# Design review: an antibody Fv against a TonB C-terminal domain-containing protein

The target, a TonB C-terminal domain-containing protein from Bacteria candidate phyla: MIRRALAVLCLTALVAPCAAQDEVIRLPPIEVRAPYPLVPAQYRDTPLPPYPSAAREQRVEGLVLLDVDVRADGSVGDVRLKRTSGSPELDDAALQTVKRWTFLPAKRGPRAVESWVEVPVKFSLSAR

The starting Fv: VH: EVQLVESGGGLVQPGGSLRLSCAASGFTISDYSMHWVRQAPGKGLEWVASINPDEDATSYADSVKGRFTISADTSKNTAYLQMNSLRAEDTAVYYCARLSVGNAFDNSFDYWGQGTLVTVSS VL: DIQMTQSPSSLSASVGDRVTITCRASQSIYDFLAWYQQKPGKAPKLLIYSVNYLQSGVPSRFSGSRSGTDFTLTISSLQPEDFATYYCQQSLDNTITFGQGTKVEIK

This is the structural model for those sequences.
Amino acid sequence: MIRRALAVLCLTALVAPCAAQDEVIRLPPIEVRAPYPLVPAQYRDTPLPPYPSAAREQRVEGLVLLDVDVRADGSVGDVRLKRTSGSPELDDAALQTVKRWTFLPAKRGPRAVESWVEVPVKFSLSAR
Amino acid sequence: EVQLVESGGGLVQPGGSLRLSCAASGFTISDYSMHWVRQAPGKGLEWVASINPDEDATSYADSVKGRFTISADTSKNTAYLQMNSLRAEDTAVYYCARLSVGNAFDNSFDYWGQGTLVTVSS
Amino acid sequence: DIQMTQSPSSLSASVGDRVTITCRASQSIYDFLAWYQQKPGKAPKLLIYSVNYLQSGVPSRFSGSRSGTDFTLTISSLQPEDFATYYCQQSLDNTITFGQGTKVEIK
């Protein structure tokens, strides 16, 4: 049976560390805040797509549906065709024009955030 | 300042004809789509017809197709509504309205005239 | 034709009330919706275009929203000048249709 006399049996002063444990430590309060709701992006500068001359001459009308990446600075990122008008000319006119648009970006409280928006582009000879 | 002034309303017998005018000022009508919207006494708004003078494109509500003709004279900056074969149900205040331009989704009437009353009665 | 069903047909409210008016499209019209205010004997006045864009000169107490084919006009704190009839309007197709109107009356 190995008996080792460890220096660890030296009693330390009991007094100072134990007295410090009687103090109440006050932590800062935890503040719980509701999350900011998303305020969606809005159109800002959105010049009309030119009506393709061939489509206009053939009296082709339609609706192009796009998904548009609106960056936090309000510029347009990626633009994807969500639904064709049935006319490649109308689809392309909408795609090329929307790339140049600007938006008021979506926001959460004071912070602008990137968001995707659905953008319908209507080509109508009876309207502008 | 943009103004639209309708004229030509009045009392007419059933089967009769009437021509309404919409004189525009403060803008050039060839730059806009021009519309007629009517309101029967105590009733809501009903769209009637439209013209895009630049494209010579017209549209009509089903209730007036074949009886009404919208036209424009860009030299006089004036739109017209020729109403033929008038019926009692055509009795209304007729407004001229301009379709807004400014962005791709502004398909709304930003300026309206005061209206002109058309009464179709025996 | 695209039918626009507006509700309620009339309502009574007091100054300071929050008022909501609903318009339902018979099919998807995306954001091709506007709101008009009309006072007796006057032409309609554009309030809101493209669902939630305020026309110039319209007070910020007016707002619009969309959920699918349901559209809402909200007046956050009704003022004496807001007693009028309100119409929604769609312009998706080559014809244009209005809702039947909602008359907002003083209580």

In the starting model, the heavy chain held the target's tail, Leu125 to Arg128, and reached Arg56 on a helix. CDR-H3 lay against Tyr43, Trp101 and Pro120, while the light chain covered a strand surface including Leu63, Leu65 and Lys122.

All structures and binding effects described here were computed, and none was measured. Binder residues carry H: or L: for the heavy or light chain and are numbered sequentially along each; target residues have no prefix. Each step was compared with the reference, the best design up to that point.

## 1. H:N103G

In the H:N103G variant, the predicted interaction with the target was weakened. H:Asn103, in CDR-H3, had only grazed Thr46 and Leu48, and the variant could not be placed reliably. Such faint contacts did not explain the loss, though glycine may have loosened the loop.

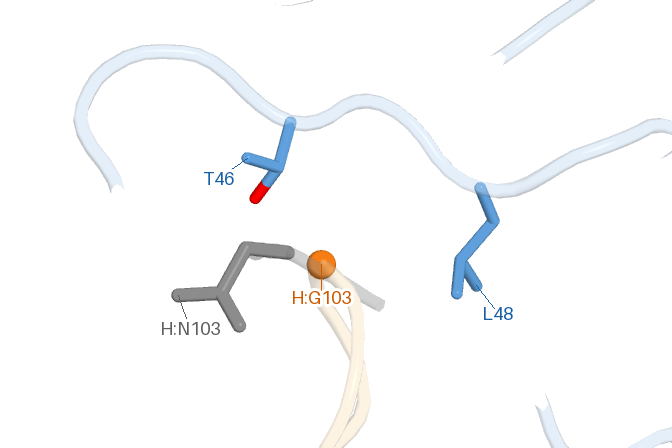
H:N103G near Thr46 and Leu48, with the old side chain gray, the new one orange and target residues blue. Each close-up shows one of several predicted models, with close polar atoms joined by dashes; a bond that most other predictions lack is treated as absent in the text.

## 2. H:S33N

For predicted binding, H:S33N was strongly detrimental. H:Ser33, in CDR-H1, had hydrogen-bonded to the backbone of Ser126, and the variant's pose was uncertain. Asparagine can also form hydrogen bonds, but was probably too long for this spot.

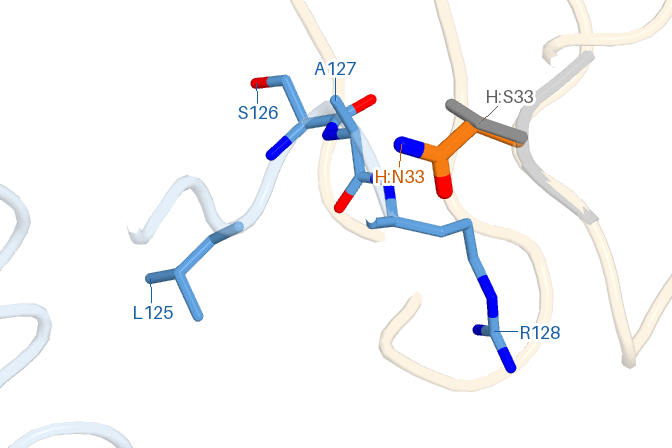
H:S33N laid onto the reference pose, beside Leu125 to Arg128.

## 3. H:L99R

Introduced into this binder, H:L99R was a setback for modelled binding. H:Leu99, in CDR-H3, had rested against Ala127; with arginine, no dependable complex emerged. A long, charged side chain likely made a poor partner for alanine's methyl group.

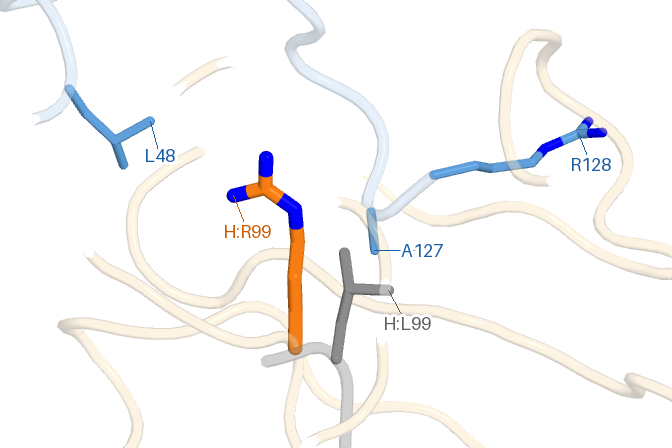
H:L99R with Leu48, Ala127 and Arg128.

## 4. H:N52M

The H:N52M variant's predicted engagement with the target faded sharply. H:Asn52, in CDR-H2, had hydrogen-bonded to the Leu125 backbone and pressed against Ser126. Methionine lacks the amide for that bond, which may explain why the variant found no clear pose.

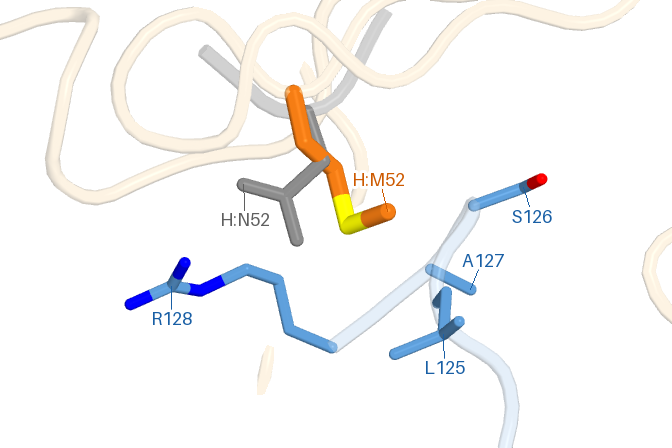
H:N52M overlaid on the reference pose, near Leu125 to Arg128.

## 5. H-chain partner loop CDR-L1: L:F32E

In the L:F32E variant, modelled recognition of the target was far poorer. The ring of L:Phe32 had covered Leu63, Pro120 and Lys122, and without it the placement was unreliable. Glutamate might have paired with the lysine, but this surface apparently needed nonpolar contact more.

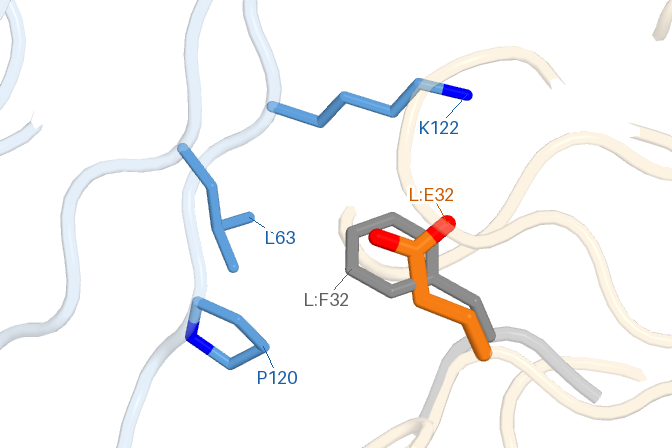
L:F32E on the reference pose, facing Leu63, Pro120 and Lys122.

## 6. L:Y30D

With L:Y30D, the computed interaction was greatly weakened. L:Tyr30, also in CDR-L1, had lain across Leu63, Leu65 and Pro120 and hydrogen-bonded to Arg83. The variant had no trustworthy pose, plausibly because short, charged aspartate could not cover the same hydrophobic patch.

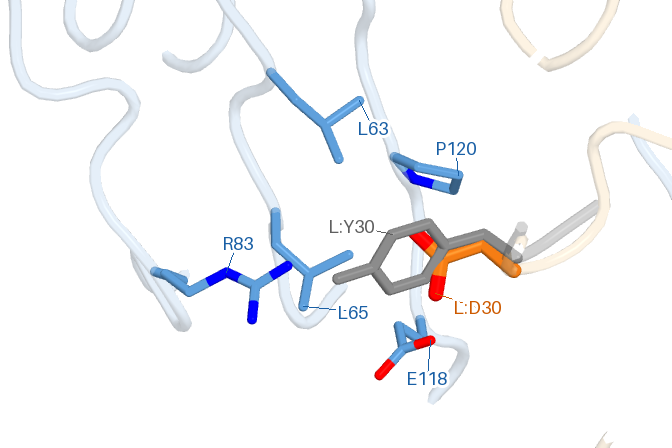
L:Y30D on the reference pose, with Leu63, Leu65, Arg83, Glu118 and Pro120.

## 7. L:N94Y

L:N94Y was highly detrimental to predicted binding. L:Asn94, in CDR-L3, had hydrogen-bonded to Glu61 and Ser124, whereas the variant's position was unresolved. Tyrosine's ring probably crowded a polar site suited to a compact amide.

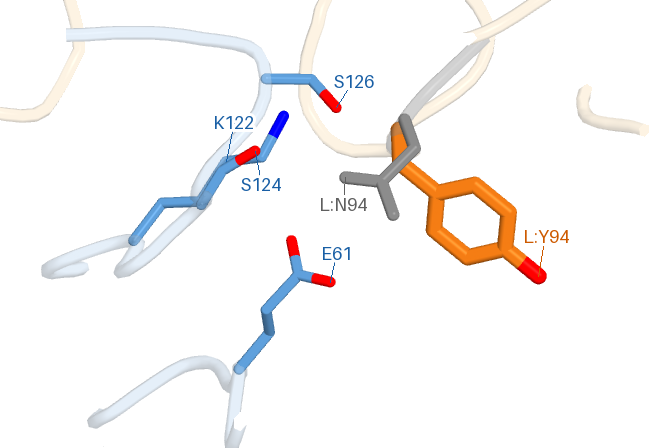
L:N94Y superposed on the reference pose, near Glu61, Lys122, Ser124 and Ser126.

## 8. H:S50H

H:S50H was a major setback for computed binding. H:Ser50, in CDR-H2, had only brushed Ser126, yet the variant could not be positioned with confidence. With so little contact to lose, lack of room for the ring seemed the likelier cause.

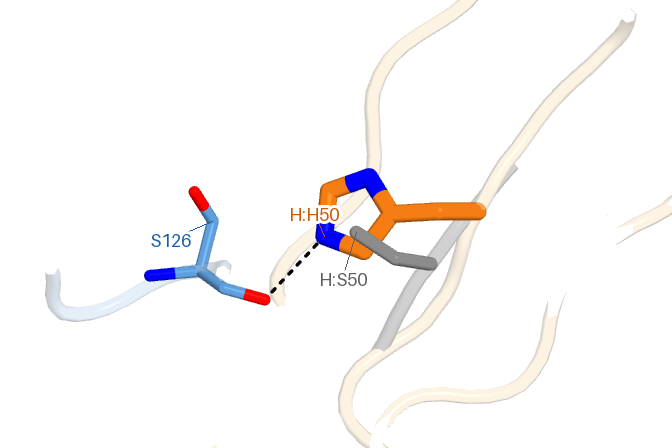
H:S50H next to Ser126.

## 9. H:N52I

The H:N52I variant's modelled engagement fell steeply, and its pose was doubtful. Like methionine, isoleucine could not reproduce the asparagine's bond to the Leu125 backbone. It is close to asparagine in size, which suggested that polarity or shape mattered here.

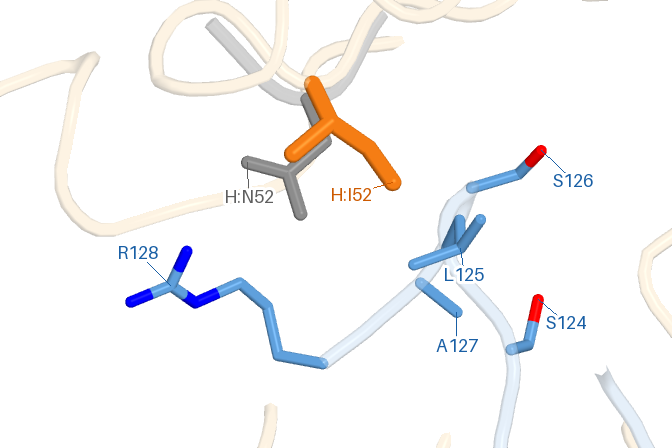
H:N52I laid onto the reference pose, alongside Ser124 to Arg128.

## 10. H:A104M

In the H:A104M variant, predicted recognition was far better. H:Ala104, in CDR-H3, had touched only Trp101; methionine kept that contact and reached Leu48, Val121 and Lys122. Its flexible, nonpolar chain appeared to fill a hollow that alanine had left open. Although L:Phe32 lost contact with Leu63 and the L:Leu92 backbone lost its bond to Lys122, this variant became the reference.

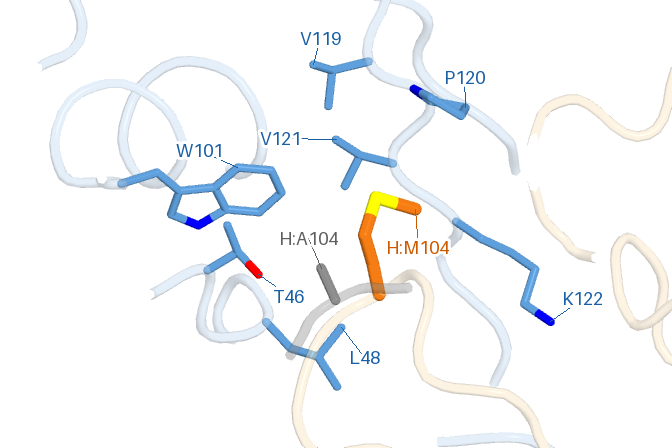
H:A104M among Thr46, Leu48, Trp101 and Val119 to Lys122.

## 11. L:I96F

With L:I96F, the modelled interaction was greatly strengthened. L:Ile96, in CDR-L3, had made no lasting contact, while phenylalanine reached Ala127, presumably closing a gap beside the tail. H:Asn103 also gained a hydrogen bond to the Thr46 backbone. The swap was carried forward with H:A104M.

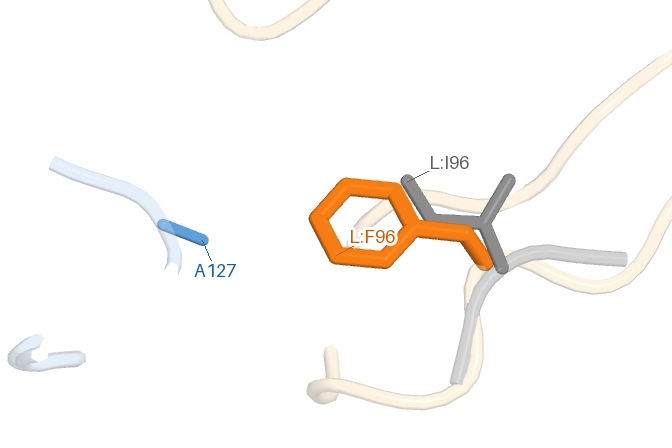
L:I96F beside Ala127.

## 12. H:S33H, H:N103G and L:L92F

Together, H:S33H, H:N103G and L:L92F were strongly detrimental to predicted binding. In the reference, H:Ser33 had bonded to the Ser126 backbone and touched Ala127, H:Asn103 had engaged Thr46, and L:Leu92 had leaned on Leu63. The variant gave no reliable structure. No single swap could be blamed, although crowding at H:33 would be consistent with step 2.

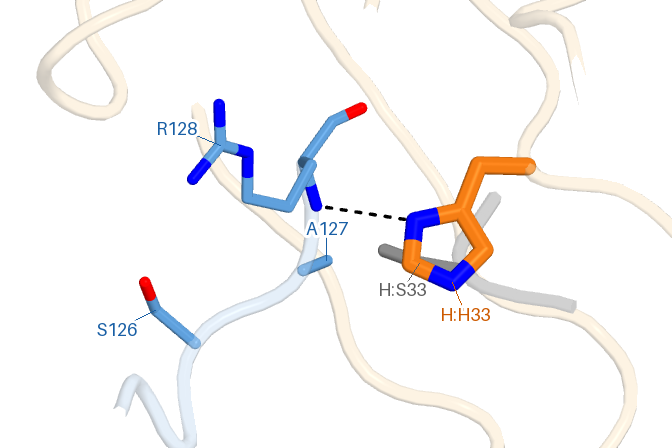
H:S33H with Ser126, Ala127 and Arg128.

## 13. H:V101G

H:V101G was a roughly neutral change for computed binding. H:Val101, in CDR-H3, had by now only skimmed Arg128, and glycine made no persistent contact. The side chain seemed to contribute little in this design, and the reference was kept.

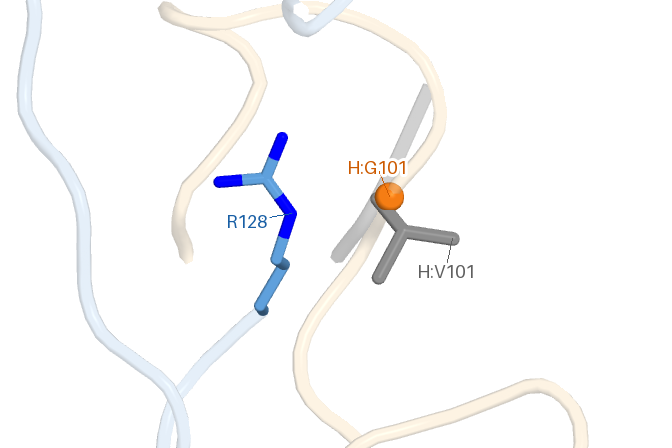
H:V101G near Arg128.

## 14. H:L99V

The H:L99V variant's predicted engagement faded. Valine no longer reached Ala127, and H:Ser33 lost its bond to the Ser126 backbone. Gains by L:Phe32 on Leu63 and L:Tyr53 on Gln42 did not compensate. Taken with step 3, this suggested that the position needed both leucine's reach and its nonpolar character.

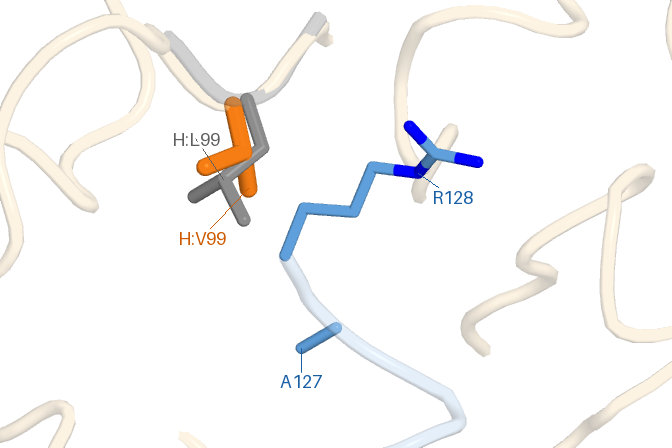
H:L99V with Ala127 and Arg128.

## 15. H:S50A, H:N103G and H:N107A

With H:S50A, H:N103G and H:N107A combined, modelled recognition was better. H:Ala50 brushed Ser126 just as serine had. H:Gly103 gave up the bond to the Thr46 backbone, keeping only light contact with Thr46 and Leu48, and H:Ala107 gave up a bond to Lys122. Elsewhere, H:Val101 met Leu48 and the L:Leu92 backbone regained Lys122, while L:Asn94 lost its bond to Glu61.

These exchanges did not clearly explain the gain, and no swap could take sole credit. H:N103G had been unfavorable alone in step 1, so its effect may have depended on its surroundings. All three swaps entered the reference.

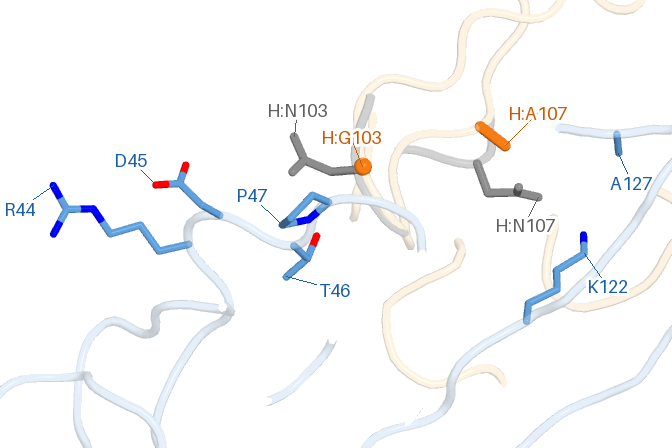
H:N103G and H:N107A with Arg44 to Pro47, Lys122 and Ala127.

## 16. H:D54T, H:T58P and H:F105H

In the variant carrying H:D54T, H:T58P and H:F105H, the predicted interaction was weakened. H:Thr54 lost aspartate's salt bridge to Arg128, and H:Pro58 remained marginal to Ser126. H:His105 kept phenylalanine's contacts with Tyr43, Trp101 and Pro120 and added a hydrogen bond to Tyr43, but lost Thr46.

The H:Asp56 backbone also released Arg59, and H:Val101 left Leu48 and Arg128. H:Ser33 gained Ala127, and L:Tyr30 gained Leu63 and Arg83. The missing salt bridge and the more polar ring were both plausible costs, but neither was tested alone.

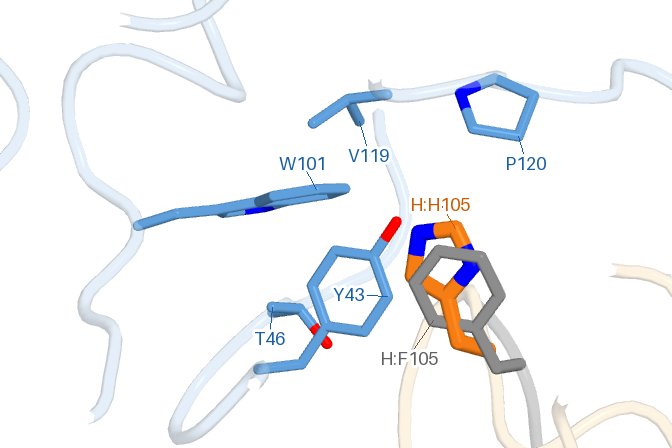
H:F105H among Tyr43, Thr46, Trp101, Val119 and Pro120.

## 17. H:N52W

For computed binding, H:N52W was severely detrimental. H:Asn52 had still held the Leu125 backbone and Ser126, and the variant had no credible pose. Bulky tryptophan, like methionine and isoleucine, presumably could not reproduce the small amide's fit against the tail.

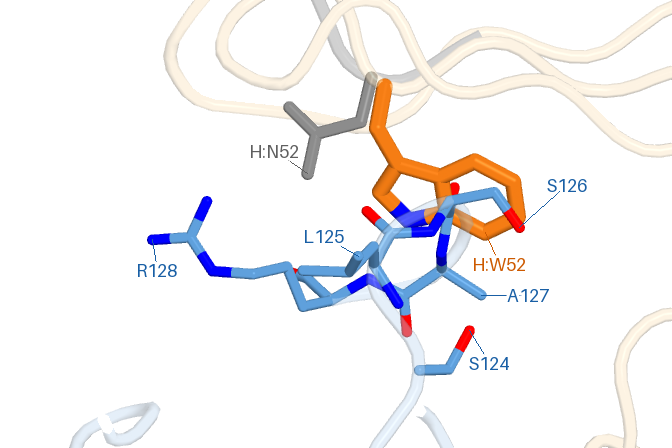
H:N52W overlaid on the reference pose, beside Ser124 to Arg128.

## The resulting design

The best design came from step 15 and carried H:S50A, H:N103G, H:A104M, H:N107A and L:I96F. Its predicted binding was far better than the starting design's, and its interface was modelled with confidence.

Its sequence: VH: EVQLVESGGGLVQPGGSLRLSCAASGFTISDYSMHWVRQAPGKGLEWVAAINPDEDATSYADSVKGRFTISADTSKNTAYLQMNSLRAEDTAVYYCARLSVGGMFDASFDYWGQGTLVTVSS VL: DIQMTQSPSSLSASVGDRVTITCRASQSIYDFLAWYQQKPGKAPKLLIYSVNYLQSGVPSRFSGSRSGTDFTLTISSLQPEDFATYYCQQSLDNTFTFGQGTKVEIK

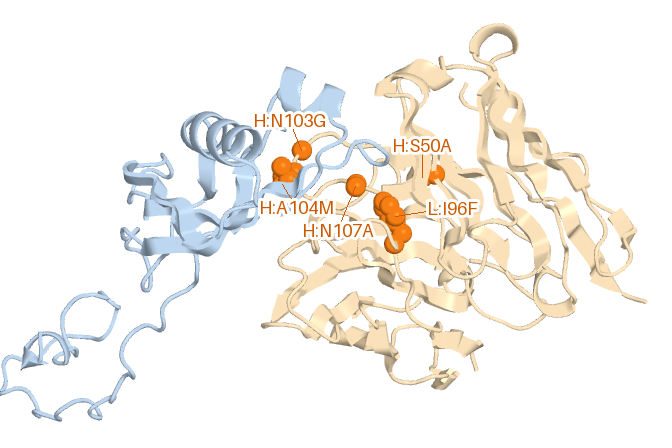
The whole final complex, with the target pale blue, the binder pale orange and side chains that differ from the start as orange spheres.

## What this target wants from a binder

The predictions favored nonpolar side chains long enough to reach the target: methionine at H:104 against Leu48, Trp101 and Val121, and L:Phe96 and H:Leu99 against Ala127. They also favored keeping the aromatic L:Tyr30 and L:Phe32 over the strand surface around Pro120. H:Phe105 and the salt bridges from H:Asp54 to Arg128 and H:Glu55 to Arg56 belonged to the best model, though their separate contributions were untested.

Along Ser124 to Ser126, the predictions favored compact hydrogen-bonding residues at H:Ser33, H:Asn52 and L:Asn94, with a small residue at H:50. They argued against added bulk at these positions, hydrophobic replacements for H:Asn52, acidic residues in place of the CDR-L1 aromatics, and a shorter or charged side chain at H:99.